# An antibody Fv against a Bacillus DUF3862 protein

The binder covered a patch of helices and adjoining loops, rich in glutamate and glutamine, on a DUF3862 domain-containing protein from the Bacillus cereus group. All structures and binding changes came from a model's assessment of each variant's interface, not from measurement.

Target sequence: MTKAEFEQIQNDMTYEEVVQIIGSEGKLTSESTVADYTTKLYTWKCEGGLGANANITFQNNRVQSKTQFGLE

Starting Fv: VH: QVQLVQSGAEVKKPGSSVKVSCKASGGTFSITLDHWVRQAPGQGLEWIGRIILNSGAANYNQKFKGRATITADKSTSTAYMELSSLRSEDTAVYYCARNFLMGSEYAQYWGQGTLVTVSS VL: QIQLTQSPSSLSASVGDRVTITCSASSSVNLLYWYQQKPGKAPKAWIYYVSNLFSGVPSRFSGSGSGTDYTLTISSLQPEDFATYYCQQLNRAPFTFGGGTKVEIK

Structure prediction before any mutation:
């Protein structure tokens, strides 16, 4: 994932839309379901320094938040 | 309805470059991905790369990364694919295809194709 | 990169036949598309995300599968369905296509 791709990711995007923007799937690193709410955290390797990564949280298949480390 | 119109057919010599354009009529404020795909005579489909019109972020099939350049002019809803160092194996119909994201309905449109013939 | 293998490469069928085309991926995919292409024409987007028909696609078409194995089925073949069908994965670039399945008149 590049910085330009990360910046295009918006709240309420589906995972499928995010994958089309990034051009690769994320690694599912966390999942929980409480009542009717399923929260999934996906992690991507990113371009930039060693260990550059991004994390995107989805709630019921909609982007809720995004964070990054070391994106260029 | 969205229509994609590509530039006309071209005949090129080996070692030269070609630039194919793809302009959309109509559009929305959605995120738009422009993909480029080619088809050699009697062959299947081969993905070249894509650009996100909104940001100019491009991604390429590694097979073409040293020779293909995909650009966009978002003010005119036009994408361009340039292929350099042409060889006879590059003879193909070149298509643009656009995916529109952030809508309630998936839509994908294809241009009419641009025949590029590479011959000496 | 993810390789997609379509089977058969071609088939002959009569109007009214049930037709099944397969697409096998070298690793698990779920952003699987199908395209219809007639000679001299651009491909048309046909099925997205394994099983969802694009607008205007006849209900006799269906898609199914999971993991690495996917099918496109035509329940009762019509004259306008004679074409070449391609699968494509959008899970990881390069966004590869299958080799195509040509459906011909018997």
């Amino acid at each position: 994932m590049t910085k330009a791709e990360f910046e295009q990711i918006q709240n309420d995007m589906t995972y499928e839309e995010v994958v089309q923007i990034i051009g690769s799937e994320g690694k599912l690193t966390s999942e929980s379901t409480v009542a009717d709410y399923t929260t999934k955290l996906y992690t991507w390797k990113c371009e930039g320094g060693l260990g550059a990564n991004a994390n995107i949280t989805f709630q019921n298949n909609r982007v809720q938040s995004k964070t990054q480390f070391g994106l260029e | 309805q969205v229509q994609l119109v590509q530039s006309g057919a071209e005949v090129k010599k080996p070692g030269s470059s070609v630039k194919v354009s793809c302009k959309a009529s109509g559009g929305t404020f959605s995120i738009t991905l422009d993909h480029w795909v080619r088809q050699a005579p009697g062959q299947g489909l081969e993905w070249i790369g894509r650009i996100i019109l909104n940001s100019g972020a491009a991604n390429y099939n590694q097979k073409f990364k040293g020779r293909a350049t995909i650009t966009a002019d978002k003010s005119t809803s036009t994408a361009y694919m340039e292929l350099s160092s042409l060889r006879s194996e590059d003879t193909a119909v070149y298509y643009c295809a656009r995916n529109f994201l952030m809508g309630s309905e998936y839509a994908q449109y294809w241009g009419q194709g641009t025949l590029v013939t590479v011959s000496s | 990169q993810i390789q997609l293998t379509q089977s058969p490469s071609s088939l002959s069928a009569s109007v009214g036949d049930r037709v099944t085309i397969t697409c096998s991926a070298s690793s698990s995919v779920n952003l699987l598309y199908w395209y219809q292409q007639k000679p001299g024409k651009a491909p048309k987007a046909w099925i997205y995300y394994v099983s969802n028909l694009f607008s205007g696609v006849p209900s006799r078409f269906s898609g199914s599968g999971s993991g690495t194995d996917y099918t496109l089925t035509i329940s009762s073949l019509q004259p306008e369905d004679f074409a070449t069908y391609y699968c494509q994965q959008l899970n990881r670039a390069p966004f590869t296509f299958g080799g195509g399945t040509k459906v011909e008149i018997k």

Numbering ran sequentially along each chain. Each candidate was compared with the reference, the best design up to that point.

## Candidate 1

The heavy-chain R50K, S55H and L101I variant was dropped, with far weaker predicted binding. The original arginine had formed a salt bridge with target E5 and a hydrogen bond to the I21 backbone. The serine had rested against target Q8, and the leucine against target E17, Q20 and I21. The variant could not be placed reliably, so its contacts were unknown.

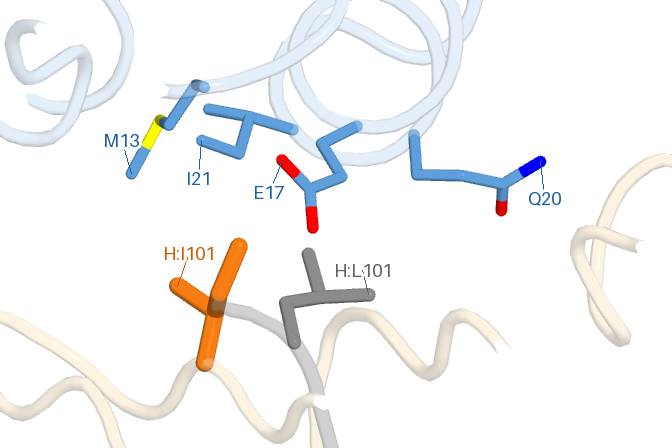
Heavy-chain L101I, with the old side chain gray, the new one orange, and target M13, E17, Q20 and I21 blue. Throughout, dashed lines are the polar contacts of just the one model drawn; the text goes by what most predictions agree on, which may be fewer bonds.

## Candidate 2

Heavy-chain I52E with light-chain N91D and R92D looked like a long step backward in predicted binding. The isoleucine had covered target Q8 and I21, the asparagine had hydrogen-bonded to target E25, and the arginine had grazed target G23 and S24. No dependable structure emerged, but the added negative charges plausibly repelled this acidic surface.

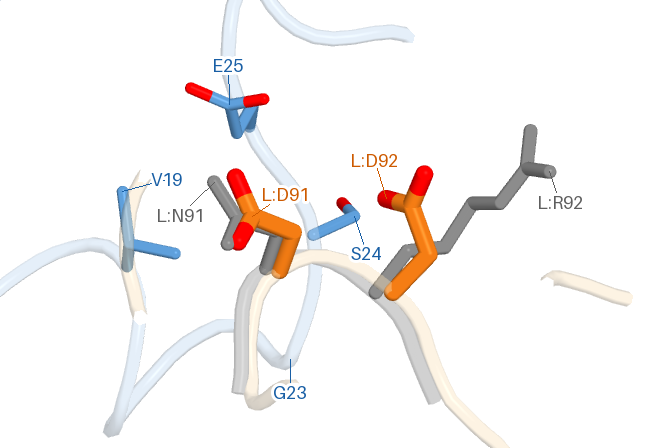
Light-chain N91D and R92D, overlaid on the reference pose near target V19, G23, S24 and E25.

## Candidate 3

Heavy-chain S55A raised predicted affinity and became the reference. Both side chains lay against target Q8, so the contacts did not explain the gain. Perhaps alanine avoided the cost of partly burying a hydroxyl that made no hydrogen bond to the target.

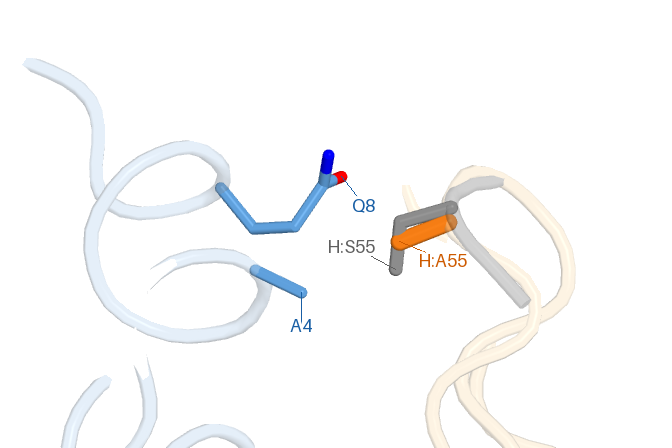
Heavy-chain S55A beside target A4 and Q8.

## Candidate 4

For heavy-chain L33Y and L101N with light-chain L90S, the binding prediction was a large loss. Heavy-chain L33 had pressed against target Q20 and heavy-chain L101 against target E17 and I21, while light-chain L90 had skimmed target V19 and Q20. The new arrangement was uncertain, but bulkier or more polar replacements may have spoiled the leucines' nonpolar fit.

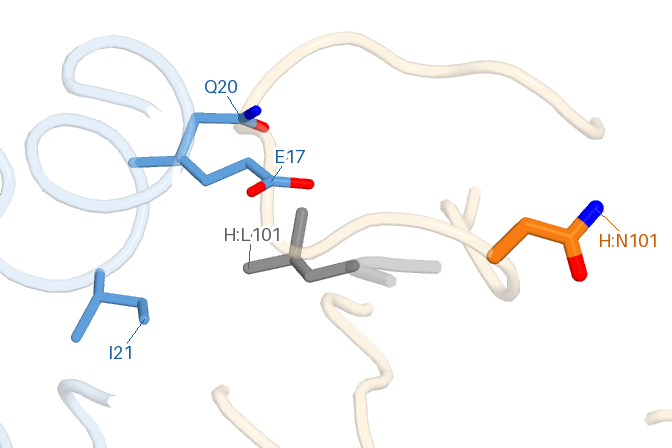
Heavy-chain L101N, overlaid on the reference pose near target E17, Q20 and I21.

## Candidate 5

The heavy-chain S104K variant brought no clear predicted gain or loss and was set aside. Neither side chain in this CDR-H3 position touched the target consistently, so the added charge was probably too remote to help.

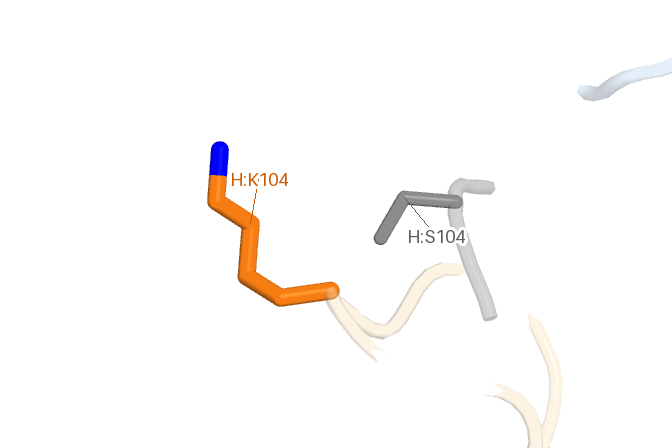
Heavy-chain S104K, with the reference overlaid on the new pose and no target residue close enough to draw.

## Candidate 6

Heavy-chain T32I and G103T with light-chain L90F looked like an improvement in predicted binding, and all were carried forward. Neither heavy-chain position held a steady target contact before or after. The phenylalanine settled against target Q20, which leucine had only brushed, although heavy-chain I52 lost target I21. The larger ring may have filled a gap, but its contribution was not isolated.

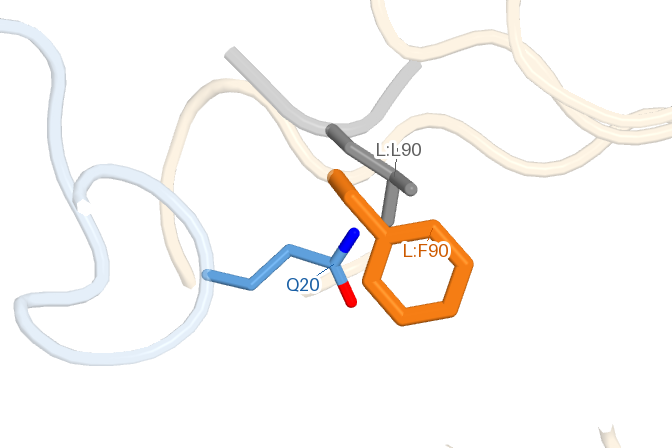
Light-chain L90F beside target Q20.

## Candidate 7

Heavy-chain N99I and M102G with light-chain A93P lowered predicted affinity. The isoleucine gave up a hydrogen bond to target Q20, and the proline a backbone bond to target G23. Glycine kept the backbone bond to target E17 but lost methionine's packing on target D12 and M13. New contacts elsewhere, including a salt bridge from light-chain R92 to target E25, apparently did not compensate.

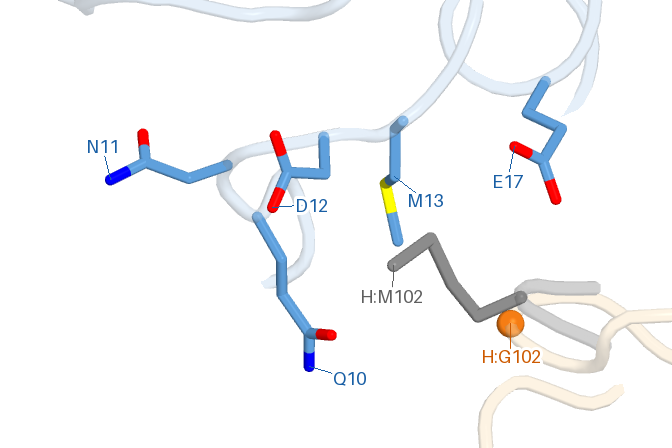
Heavy-chain M102G near target D12, M13 and E17.

## Candidate 8

The binding prediction for heavy-chain N54Q was essentially no change, and the reference stood. Both amides only grazed target Q8, so the extra reach found no new partner.

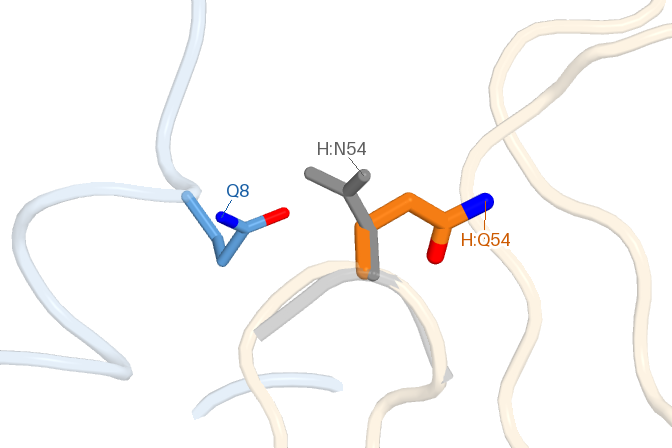
Heavy-chain N54Q beside target Q8.

## Candidate 9

The light-chain R92Y, A93G and F95Y variant was dropped, being predicted to bind far worse. Light-chain Y92 gained packing on target S24 and E25, the glycine preserved the backbone bond to target G23, and light-chain Y95 touched G23 more loosely than phenylalanine had. These shifts hardly explained so large a loss. Removing a positive charge or making CDR-L3 more flexible may have contributed.

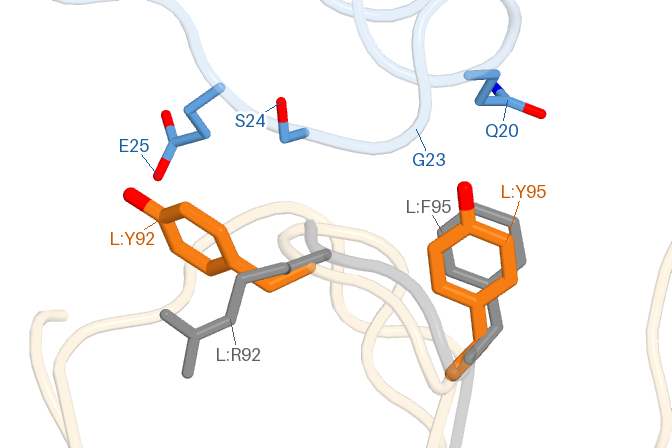
Light-chain R92Y and F95Y near target Q20, G23, S24 and E25.

## Candidate 10

Light-chain A93P, this time alone, looked like a major setback in predicted binding. Alanine's backbone hydrogen bond to target G23 gave way to a glancing contact. Proline lacks a backbone NH and restricts loop shape, either of which could have broken that bond. Heavy-chain I52 regained target I21, evidently without making up the difference.

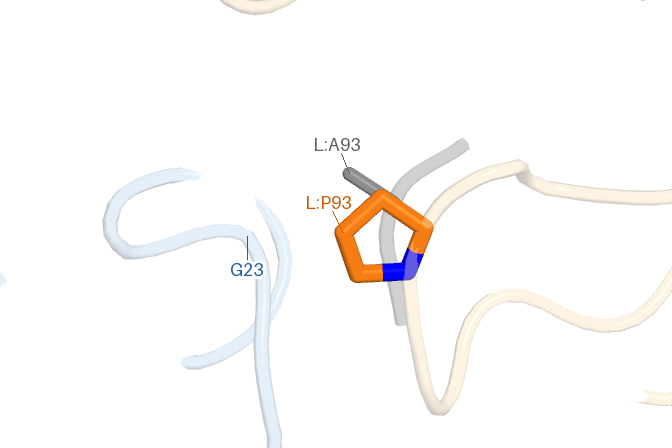
Light-chain A93P beside target G23.

## Candidate 11

Heavy-chain A55S and A58T with light-chain F95Y lowered modelled affinity. The serine still met target Q8, the tyrosine still met target G23, and the threonine newly brushed target E5. Contacts thus explained little, though undoing the favorable replacement from candidate 3 was a likely contributor.

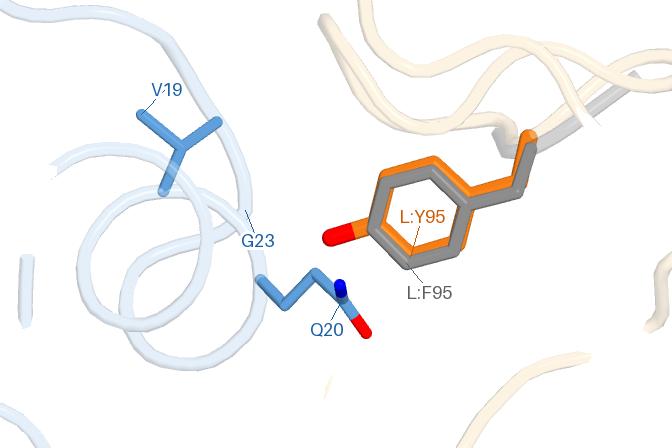
Light-chain F95Y near target V19, Q20 and G23.

## Candidate 12

For heavy-chain A55S with light-chain N91Y and R92K, the binding prediction was a large loss. The serine kept target Q8, the tyrosine kept asparagine's hydrogen bonds and packing with target E25, and the lysine lay more firmly on target S24 than arginine had. Nothing in these contacts accounted for the decline.

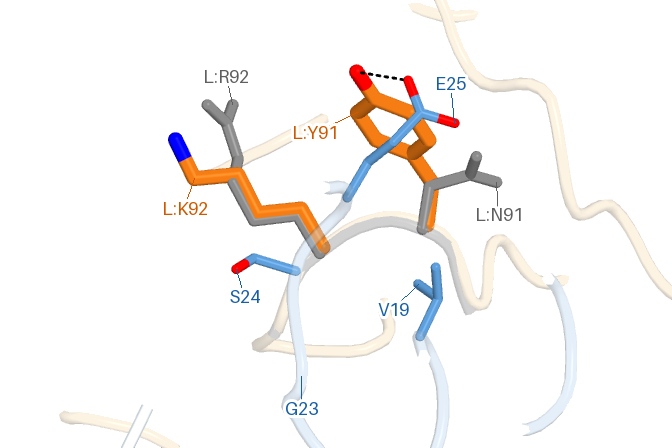
Light-chain N91Y and R92K near target V19, G23, S24 and E25.

## Candidate 13

The variant with heavy-chain S30G and light-chain N30S and F95N was predicted to bind better and became the reference. Heavy-chain position 30 stayed off the interface, while the light-chain replacements gave up a faint touch on target E25 and packing on target G23. Meanwhile heavy-chain I52 gained target I21, and heavy-chain L101 gained target Q20. Together, the smaller side chains may have let the heavy chain seat more closely.

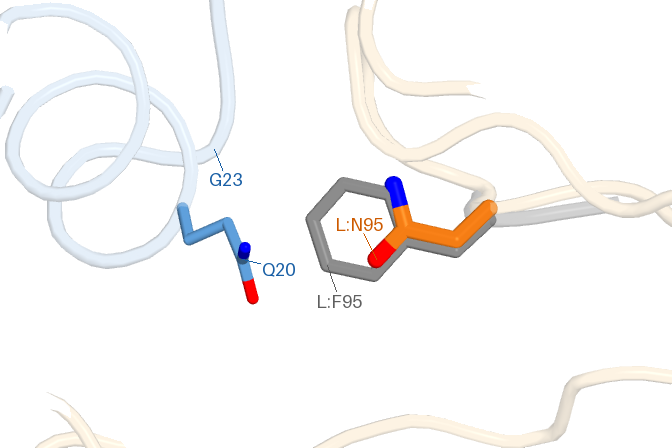
Light-chain F95N near target Q20 and G23.

## Candidate 14

Heavy-chain L33S and N54T with light-chain S28A looked like a big step backward in predicted binding, and gave no trustworthy complex. The leucine had leaned on target Q20, whereas the other two positions had only skimmed target Q8 and E25. Losing the leucine was therefore the likeliest cause, though it was not tested alone.

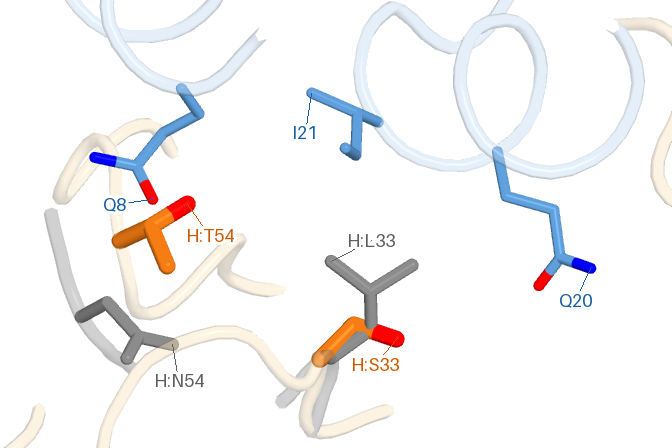
Heavy-chain L33S and N54T, overlaid on the reference pose near target Q8, Q20 and I21.

## Candidate 15

Heavy-chain R50Q with light-chain L31Y and Y33P sharply lowered predicted affinity. The neutral glutamine lost the salt bridge to target E5 and bonded to the target backbone at Q20 instead of I21. Light-chain Y31 kept target E16 but traded V19 for Y15, and both light-chain positions 33 and 49 lost hydrogen bonds to target Q20. Damage on both chains probably added up.

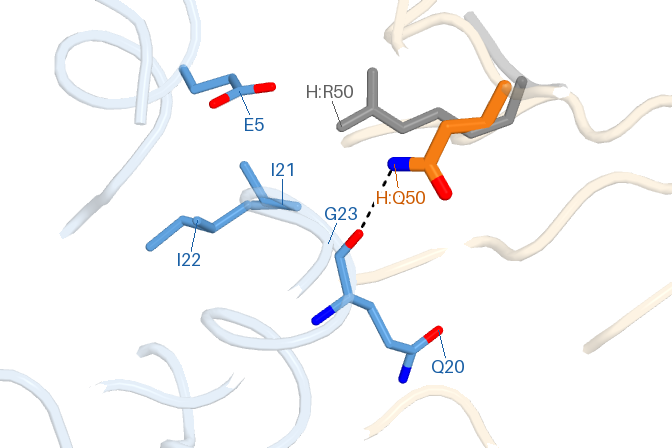
Heavy-chain R50Q near target E5, Q20 and I21.

## Candidate 16

For heavy-chain N54L with light-chain L31T and Y33F, the computed binding call was a large loss, with no reliable placement. The asparagine had scarcely reached target Q8, but light-chain L31 had covered target E16 and V19, and light-chain Y33 had hydrogen-bonded to target Q20. Threonine's smaller nonpolar surface and phenylalanine's missing hydroxyl were plausible causes.

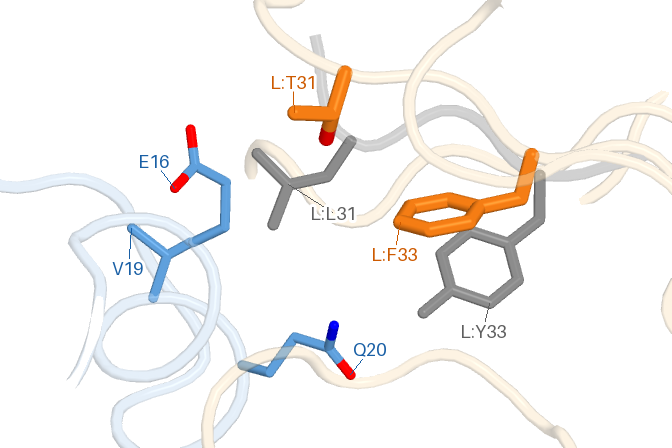
Light-chain L31T and Y33F, overlaid on the reference pose near target E16, V19 and Q20.

## Candidate 17

The heavy-chain N99I variant showed no real predicted gain or loss and was not kept. Its hydrogen bond to target Q20 became a slight touch, and heavy-chain L101 also lost that residue. The bond seemed dispensable, perhaps because light-chain Y33 and Y49 still held the same glutamine.

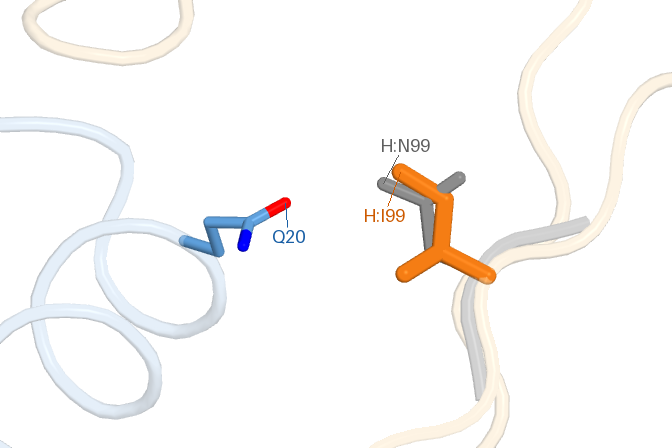
Heavy-chain N99I beside target Q20.

## The final design and what the target wanted

Candidate 13 was the best overall, with a confidently modelled interface and far better predicted binding than the start. It carried heavy-chain S30G, T32I, S55A and G103T, and light-chain N30S, L90F and F95N.

Final Fv: VH: QVQLVQSGAEVKKPGSSVKVSCKASGGTFGIILDHWVRQAPGQGLEWIGRIILNAGAANYNQKFKGRATITADKSTSTAYMELSSLRSEDTAVYYCARNFLMTSEYAQYWGQGTLVTVSS VL: QIQLTQSPSSLSASVGDRVTITCSASSSVSLLYWYQQKPGKAPKAWIYYVSNLFSGVPSRFSGSGSGTDYTLTISSLQPEDFATYYCQQFNRAPNTFGGGTKVEIK

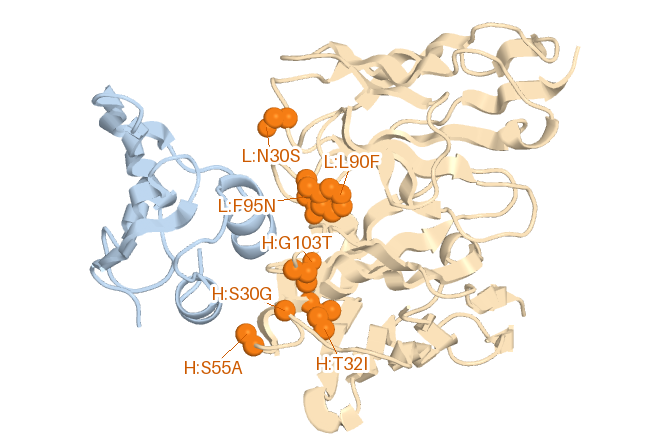
The final complex, with the target pale blue, the binder pale orange, and side chains differing from the start as orange spheres.

The predictions favored enclosing target Q20 with nonpolar heavy-chain L33 and L101 and light-chain F90, with hydrogen bonds from light-chain Y33 and Y49. Around them, hydrophobic heavy-chain I31, I52 and M102 covered target Q8, M13 and I21, and light-chain L31 covered target E16 and V19. At heavy-chain position 55, alanine was preferred to serine. The polar anchors were heavy-chain R50 on target E5, light-chain N91 on target E25, and the light-chain A93 backbone on target G23.

The predictions argued most directly against proline at light-chain position 93. On the weaker evidence of combined replacements, they also disfavored adding acids at this interface, making its leucines polar, and replacing heavy-chain R50 or light-chain Y33.